# Mutating an antibody against a Uup C-terminal domain

The target is the ABC transporter Uup C-terminal domain-containing protein from Rubrobacteraceae: MEREGPEVRAGKERRMAMAEEIRKLELVRDRLRGVEEIAQTYPEGHDMRTRLDDLHLERVISAVEEELRDLWDRTLHPRGT

Starting antibody Fv (chains H: and L:, each numbered sequentially; target residues carry no prefix): VH: QVQLVQSGAEVKKPGASVKVSCKASGYTFTNRKMHWVRQAPGQGLEWIGKIKPYNGETHFNQKFEDRATLTVDRSTSTVYMELSSLRSEDTAVYYCAKDKYDNLDYWGQGTTVTVSS VL: DIQMTQSPSSLSASVGDRVTITCRTSGNVRNYLAWYQQKPGKAPKLLIYNANKLQDAVPSRFSGSGSGTDYTLTISSLQPEDFATYYCQHNMYLPYTFGGGTKVEIK

Computed backbone of the complex, before any changes:
């Protein structure tokens, strides 16, 4: 009876952890986009629109998008090569 | 209502430079990137680059990186695209477009740049 | 660079027809894909972003689908005002390349 080696099992665990991190960040991105879309239903010049624009949600969403692209790039070029 | 108004048509000779302006209104200017896209006569669309108005950071299609410059004037909510060392192949309509998560949700009217001897 | 292949390059259809346009990408763009409509002499207009999200004020007869390297724009019932050229664009990796376009003509 032969089992997977520790290196094969460690590789599978790293891929599963990366996939879960990507899934969580995709959810964060989708939720932040939803919040930003609701904020934009306030008309231009409305007091709440001005306050919400000062939160810079678009910058936060952009940062999450960049992290997702980095993580996807890492799945194409795994560490330890 | 978002509006992007570009400067007027330009006629240039080979080797010259052109600077196109894009004045934005109807949104918080510093919260959205601005992209530039061109279209040669009878041809498709070509992405040139983008700029973040809040800090001036730029990213370019490598095809244009040596010749294109993007700048902002925050006080007038205006983005500028300069293309140097013009060739006849640079004859095109140049568009600015507002960012929405790297999608182009509102476009300027276009600026025709003609490069001829 | 990601290459974008649209098909067909042109088509003719009647008012009321269902129209399908495809965009194939040379690498996985993970739904970072948009569809634009351009009428003669006008700037492009965003229809669909993130592969399947309808832009504000775009009629619901437009829809987007697909994933990975294969994406589709569908017009469920073609209207006279839908005469235009349609472009896909990815925004996954720099540079953000466009497809070659699909010209839709009304019979």

Every structure and binding outcome described here is a computed prediction, not a measurement.

## 1. H:K100R + H:Y101R

In CDR-H3, H:Lys100 has no steady target contact, while H:Tyr101 rests against Arg33 and Ile61 and hydrogen-bonds to Glu36. The mutant is a better predicted binder and becomes the parent.

H:Arg100 reaches Glu36 and Gln40. H:Arg101 forms salt bridges with Glu36, Glu58 and Glu65 and lies against Ile61 and Ser62, though close to the like-charged Arg33. Arginine probably suits this acidic patch, but the two mutations share the credit.

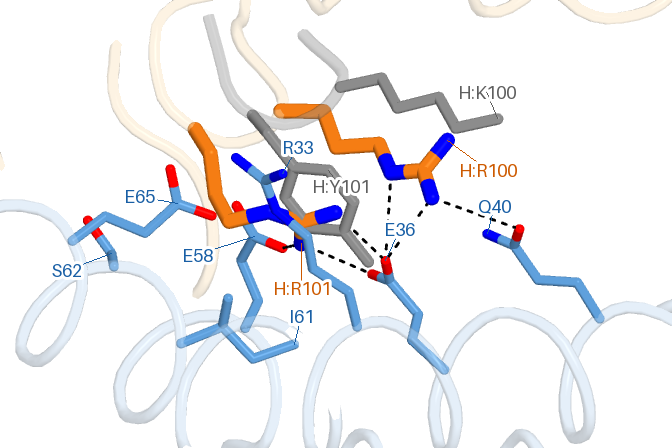
H:K100R and H:Y101R near Glu36, Glu58 and Glu65, with old side chains gray, new ones orange and target residues blue. In every panel, a dashed line is a polar contact in that particular model; only those that persist from model to model count as bonds in the text.

## 2. H:R32Y

H:Arg32, in CDR-H1, now pairs with Asp53 and leans on Glu58. Predicted affinity is higher with tyrosine, which is carried forward.

The ring keeps the Glu58 contact and gives up the salt bridge. Nearby, H:Arg101 loses both its Glu65 pairing and its closeness to Arg33. Removing a charge may ease crowding among the arginines.

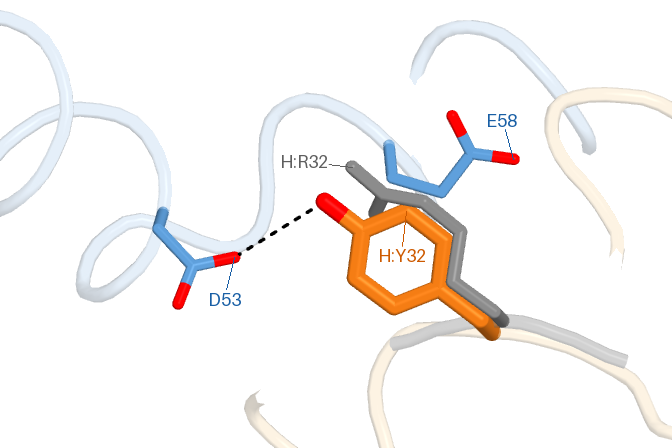
H:R32Y with Asp53 and Glu58.

## 3. L:N91L

L:Asn91, in CDR-L3, hydrogen-bonds to Arg69 through its backbone. Predicted affinity is essentially unchanged, so the parent stays.

Leucine makes the same bond, which needs no particular side chain.

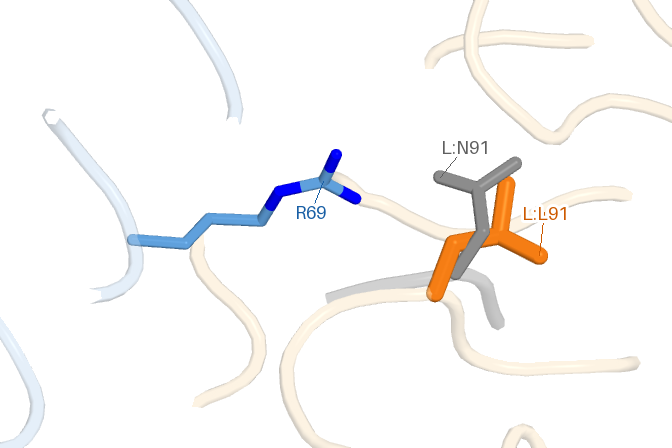
L:N91L beside Arg69.

## 4. H:R101K + L:Y32G

H:Arg101 bridges Glu36 and Glu58. L:Tyr32, in CDR-L1, hydrogen-bonds to Arg29 and Glu65 and lies against Arg69. This mutant is a far poorer predicted binder and is dropped.

No reliable bound structure emerges. Lysine lacks arginine's broad hydrogen-bonding head and glycine removes a whole ring, so either could be responsible.

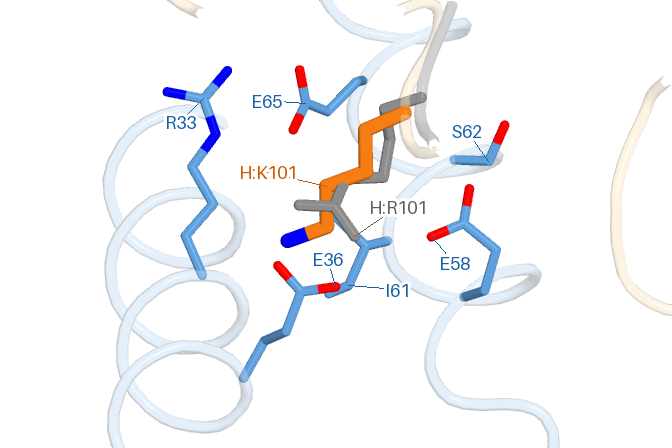
H:R101K laid onto the parent's pose, near Glu36, Glu58 and Glu65.

## 5. L:Y93A

L:Tyr93, in CDR-L3, touches Asp73 and Leu76. The mutant is about as good a predicted binder as the parent, which is retained.

Alanine makes no lasting contact, suggesting that the ring contributes little.

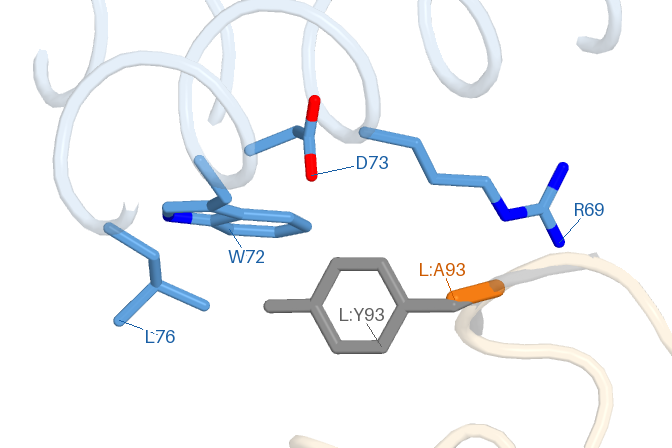
L:Y93A near Asp73 and Leu76.

## 6. L:Y32G + L:N50L

L:Tyr32 contacts Arg29, Glu65 and Arg69, while L:Asn50, in CDR-L2, only grazes Arg33. Predicted affinity is much lower, and both mutations are discarded.

Neither new residue holds onto the target, and the backbone bond from L:Asn91 to Arg69 disappears. The missing ring is the likelier cause, since the asparagine touches so little.

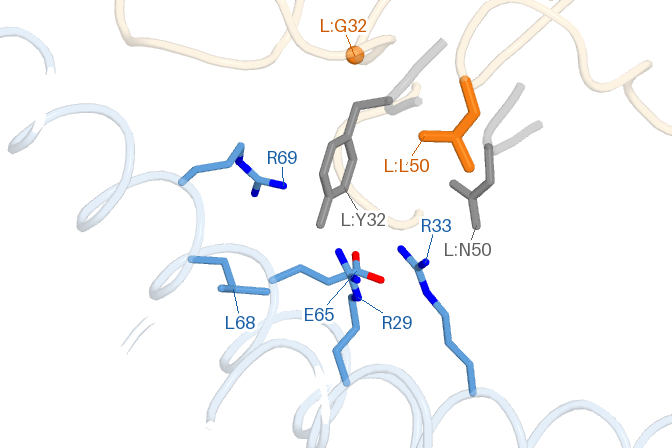
L:Y32G and L:N50L near Arg29, Arg33, Glu65 and Arg69.

## 7. L:Y32G + L:Y96W

The same tyrosine is replaced along with L:Tyr96, a CDR-L3 residue that brushes Arg69. The result is a much poorer predicted binder, and the parent stands.

The model finds no convincing placement. Three different partners for L:Y32G now give the same outcome, which implicates glycine, although it is never tested alone.

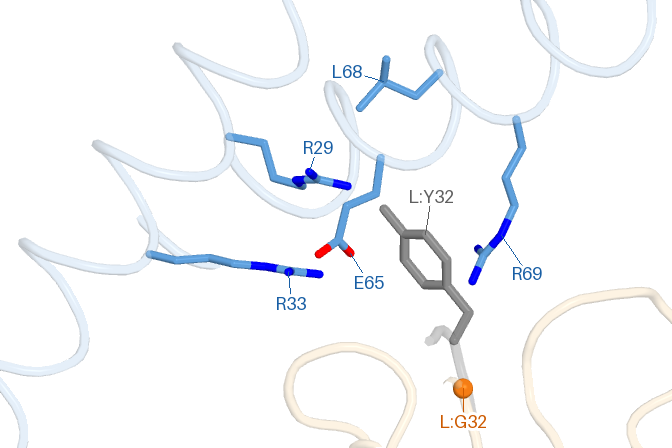
L:Y32G with Arg29, Glu65 and Arg69.

## 8. L:Y32H + L:M92D

L:Tyr32 and L:Met92, of CDR-L3, both lie against Arg69, and the methionine also touches Trp72. Predicted affinity is lower, so the pair is set aside.

Histidine keeps the Arg69 contact without tyrosine's hydrogen bonds. Aspartate makes a backbone bond to Arg69 but leaves Trp72. Losing that nonpolar contact may be part of the cost.

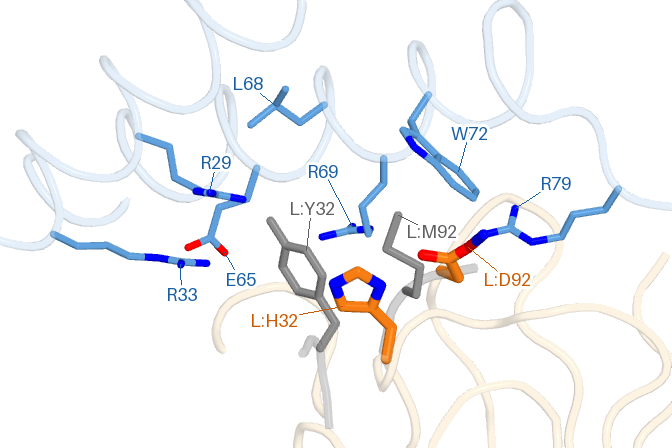
L:Y32H and L:M92D near Glu65, Arg69 and Trp72.

## 9. H:Y54Q + H:R100Y

H:Tyr54, in CDR-H2, rests on Arg59, and H:Arg100 pairs with Glu36. This combination is a far poorer predicted binder and goes no further.

H:Gln54 has no steady contact, while H:Tyr100 hydrogen-bonds to Glu36 and touches Glu58. CDR-H1 loses the bonds from H:Thr28 to Asp53 and H:Thr30 to Arg59. Either removing one ring or introducing the other could have disturbed that loop.

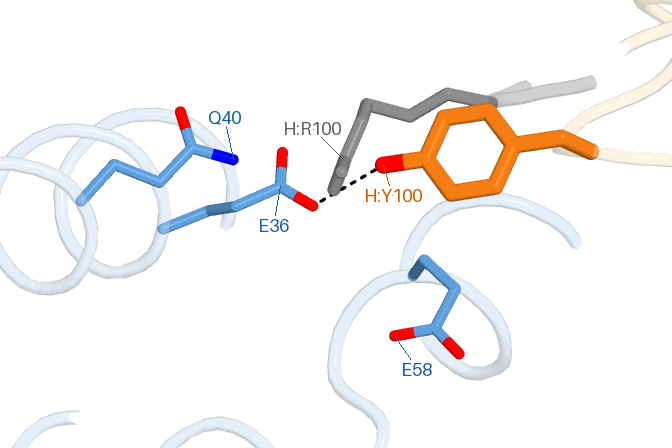
H:R100Y with Glu36, Gln40 and Glu58.

## 10. L:R30W + L:N91E

L:Arg30, in CDR-L1, lies against Trp72, and the backbone of L:Asn91 bonds to Arg69. Predicted affinity is far lower, leaving the parent in place.

The binding geometry is too uncertain to read. Tryptophan may be too bulky, or glutamate may be unwelcome near the target's acidic residues.

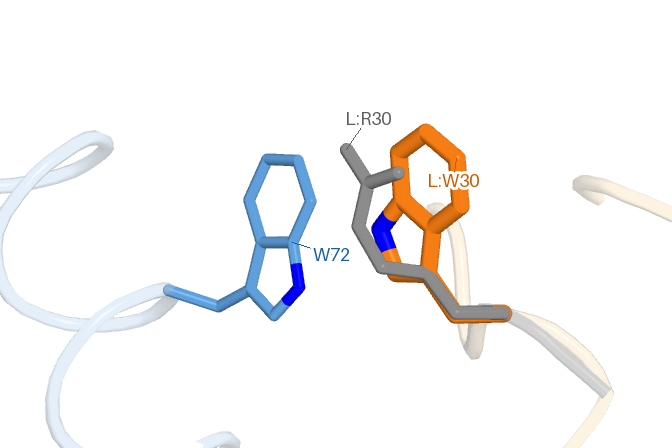
L:R30W laid onto the parent's pose, beside Trp72.

## 11. H:R100W + L:R30W

Tryptophans replace the arginines that contact Glu36 and Trp72, respectively. The mutant is a much poorer predicted binder and is not kept.

Again there is no trustworthy complex. L:R30W is common to this mutant and the previous one, but a large ring at H:100 is also suspect.

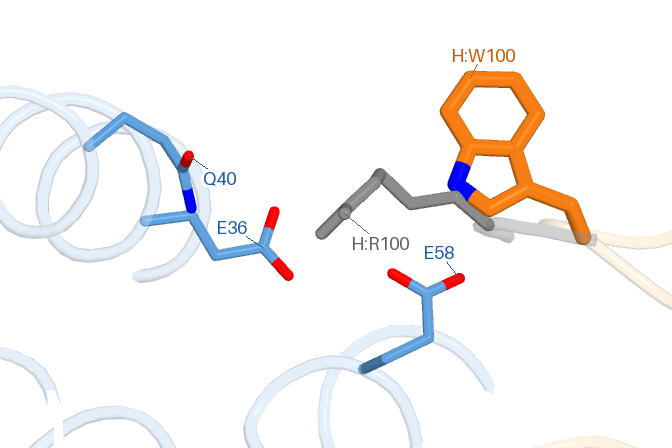
H:R100W near Glu36, Gln40 and Glu58.

## 12. L:Y32L + L:N50Q

L:Tyr32 provides hydrogen bonds to Arg29 and Glu65 and a surface for Arg69, while L:Asn50 skims Arg33. Predicted affinity holds about level, and the parent remains.

Leucine loses the hydrogen bonds but still covers Arg69, and glutamine stays marginal. H:Arg101 regains Glu65, perhaps compensating. Set beside the glycine mutants, this suggests that bulk at L:32 matters more than the hydroxyl.

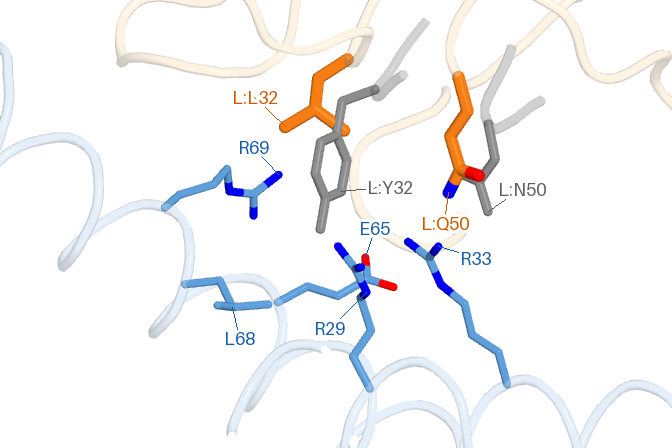
L:Y32L and L:N50Q near Arg29, Arg33, Glu65 and Arg69.

## 13. H:Y106T + L:N91W

H:Tyr106, in CDR-H3, has no regular target contact, and L:Asn91 bonds to Arg69 through its backbone. The pair gives a poorer predicted binder and is dropped.

The backbone bond survives and threonine stays off the target, but H:Arg101 loses its Glu58 salt bridge and Ser62 contact. Either mutation might shift CDR-H3 indirectly.

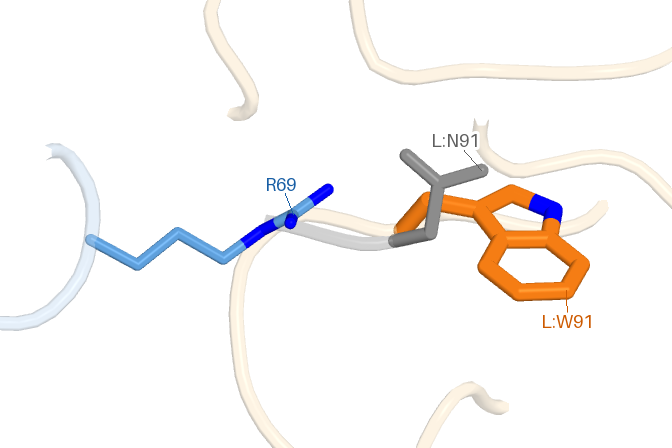
L:N91W beside Arg69.

## 14. H:Y32H + L:R30H

H:Tyr32 leans on Glu58, and L:Arg30 on Trp72. Predicted affinity is higher, making this mutant the new parent.

The histidines keep these contacts. H:Arg101 adds packing against Glu58, though it nears Arg33 again, and L:Met92 gains a backbone bond to Arg69. Compact rings may let neighbors settle better, but neither mutation is isolated.

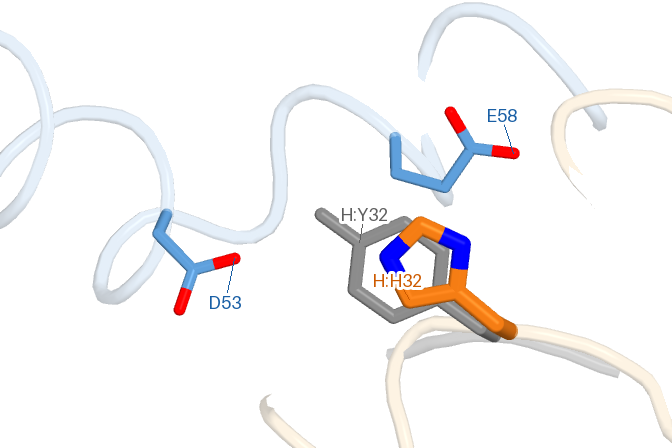
H:Y32H with Asp53 and Glu58.

## 15. H:R100L

H:Arg100 forms a salt bridge with Glu36. With leucine, predicted affinity is much the same, and the parent is kept.

Leucine only brushes Glu36 and Glu58, while H:Arg101 picks up Glu65. The bridge appears dispensable, which hints that H:Y101R mattered more in the first mutant.

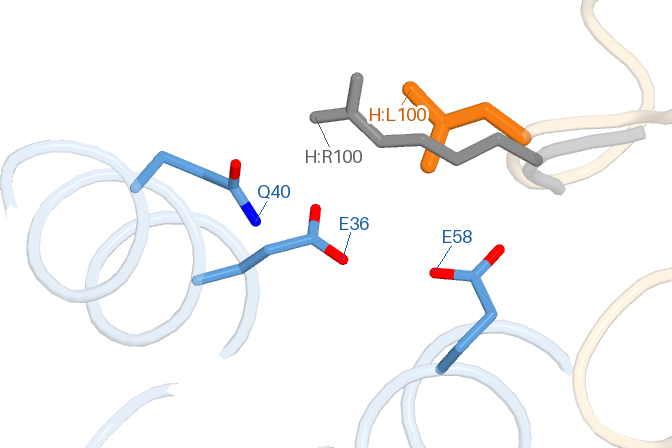
H:R100L near Glu36, Gln40 and Glu58.

## What the predictions favor

Mutant 14 is the best design and a far better predicted binder than the start, carrying H:R32H + H:K100R + H:Y101R + L:R30H: VH: QVQLVQSGAEVKKPGASVKVSCKASGYTFTNHKMHWVRQAPGQGLEWIGKIKPYNGETHFNQKFEDRATLTVDRSTSTVYMELSSLRSEDTAVYYCAKDRRDNLDYWGQGTTVTVSS VL: DIQMTQSPSSLSASVGDRVTITCRTSGNVHNYLAWYQQKPGKAPKLLIYNANKLQDAVPSRFSGSGSGTDYTLTISSLQPEDFATYYCQHNMYLPYTFGGGTKVEIK

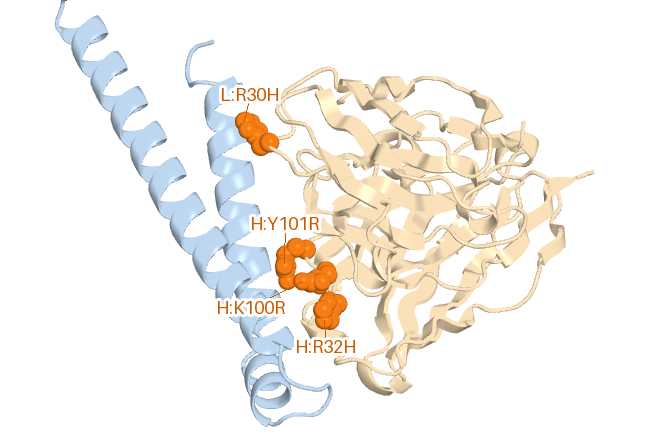
The final complex, with the target pale blue, the binder pale orange and side chains that differ from the start as orange spheres.

The predictions favor arginine at H:101, where it pairs with Glu36 and Glu58 and packs along Ile61 and Ser62. They also favor uncharged rings at H:32 against Glu58 and at L:30 against Trp72, with histidine at both in the best design. Arg69 appears to want a substantial neighbor at L:32, such as tyrosine or leucine.

The best design also retains H:Tyr54 on Arg59, L:Met92 on Trp72, and the CDR-H1 hydrogen bonds to Asp53, His56 and Arg59. Salt bridges from H:Lys52 to Glu66 and H:Asp102 to Arg69 persist, though their importance is untested. There is room for leucine at H:100 or L:91 and for alanine at L:93.

The predictions argue most consistently against glycine at L:32, followed by tryptophan at L:30 and large aromatics at H:100. Each warning comes from paired mutations, so individual blame remains an inference.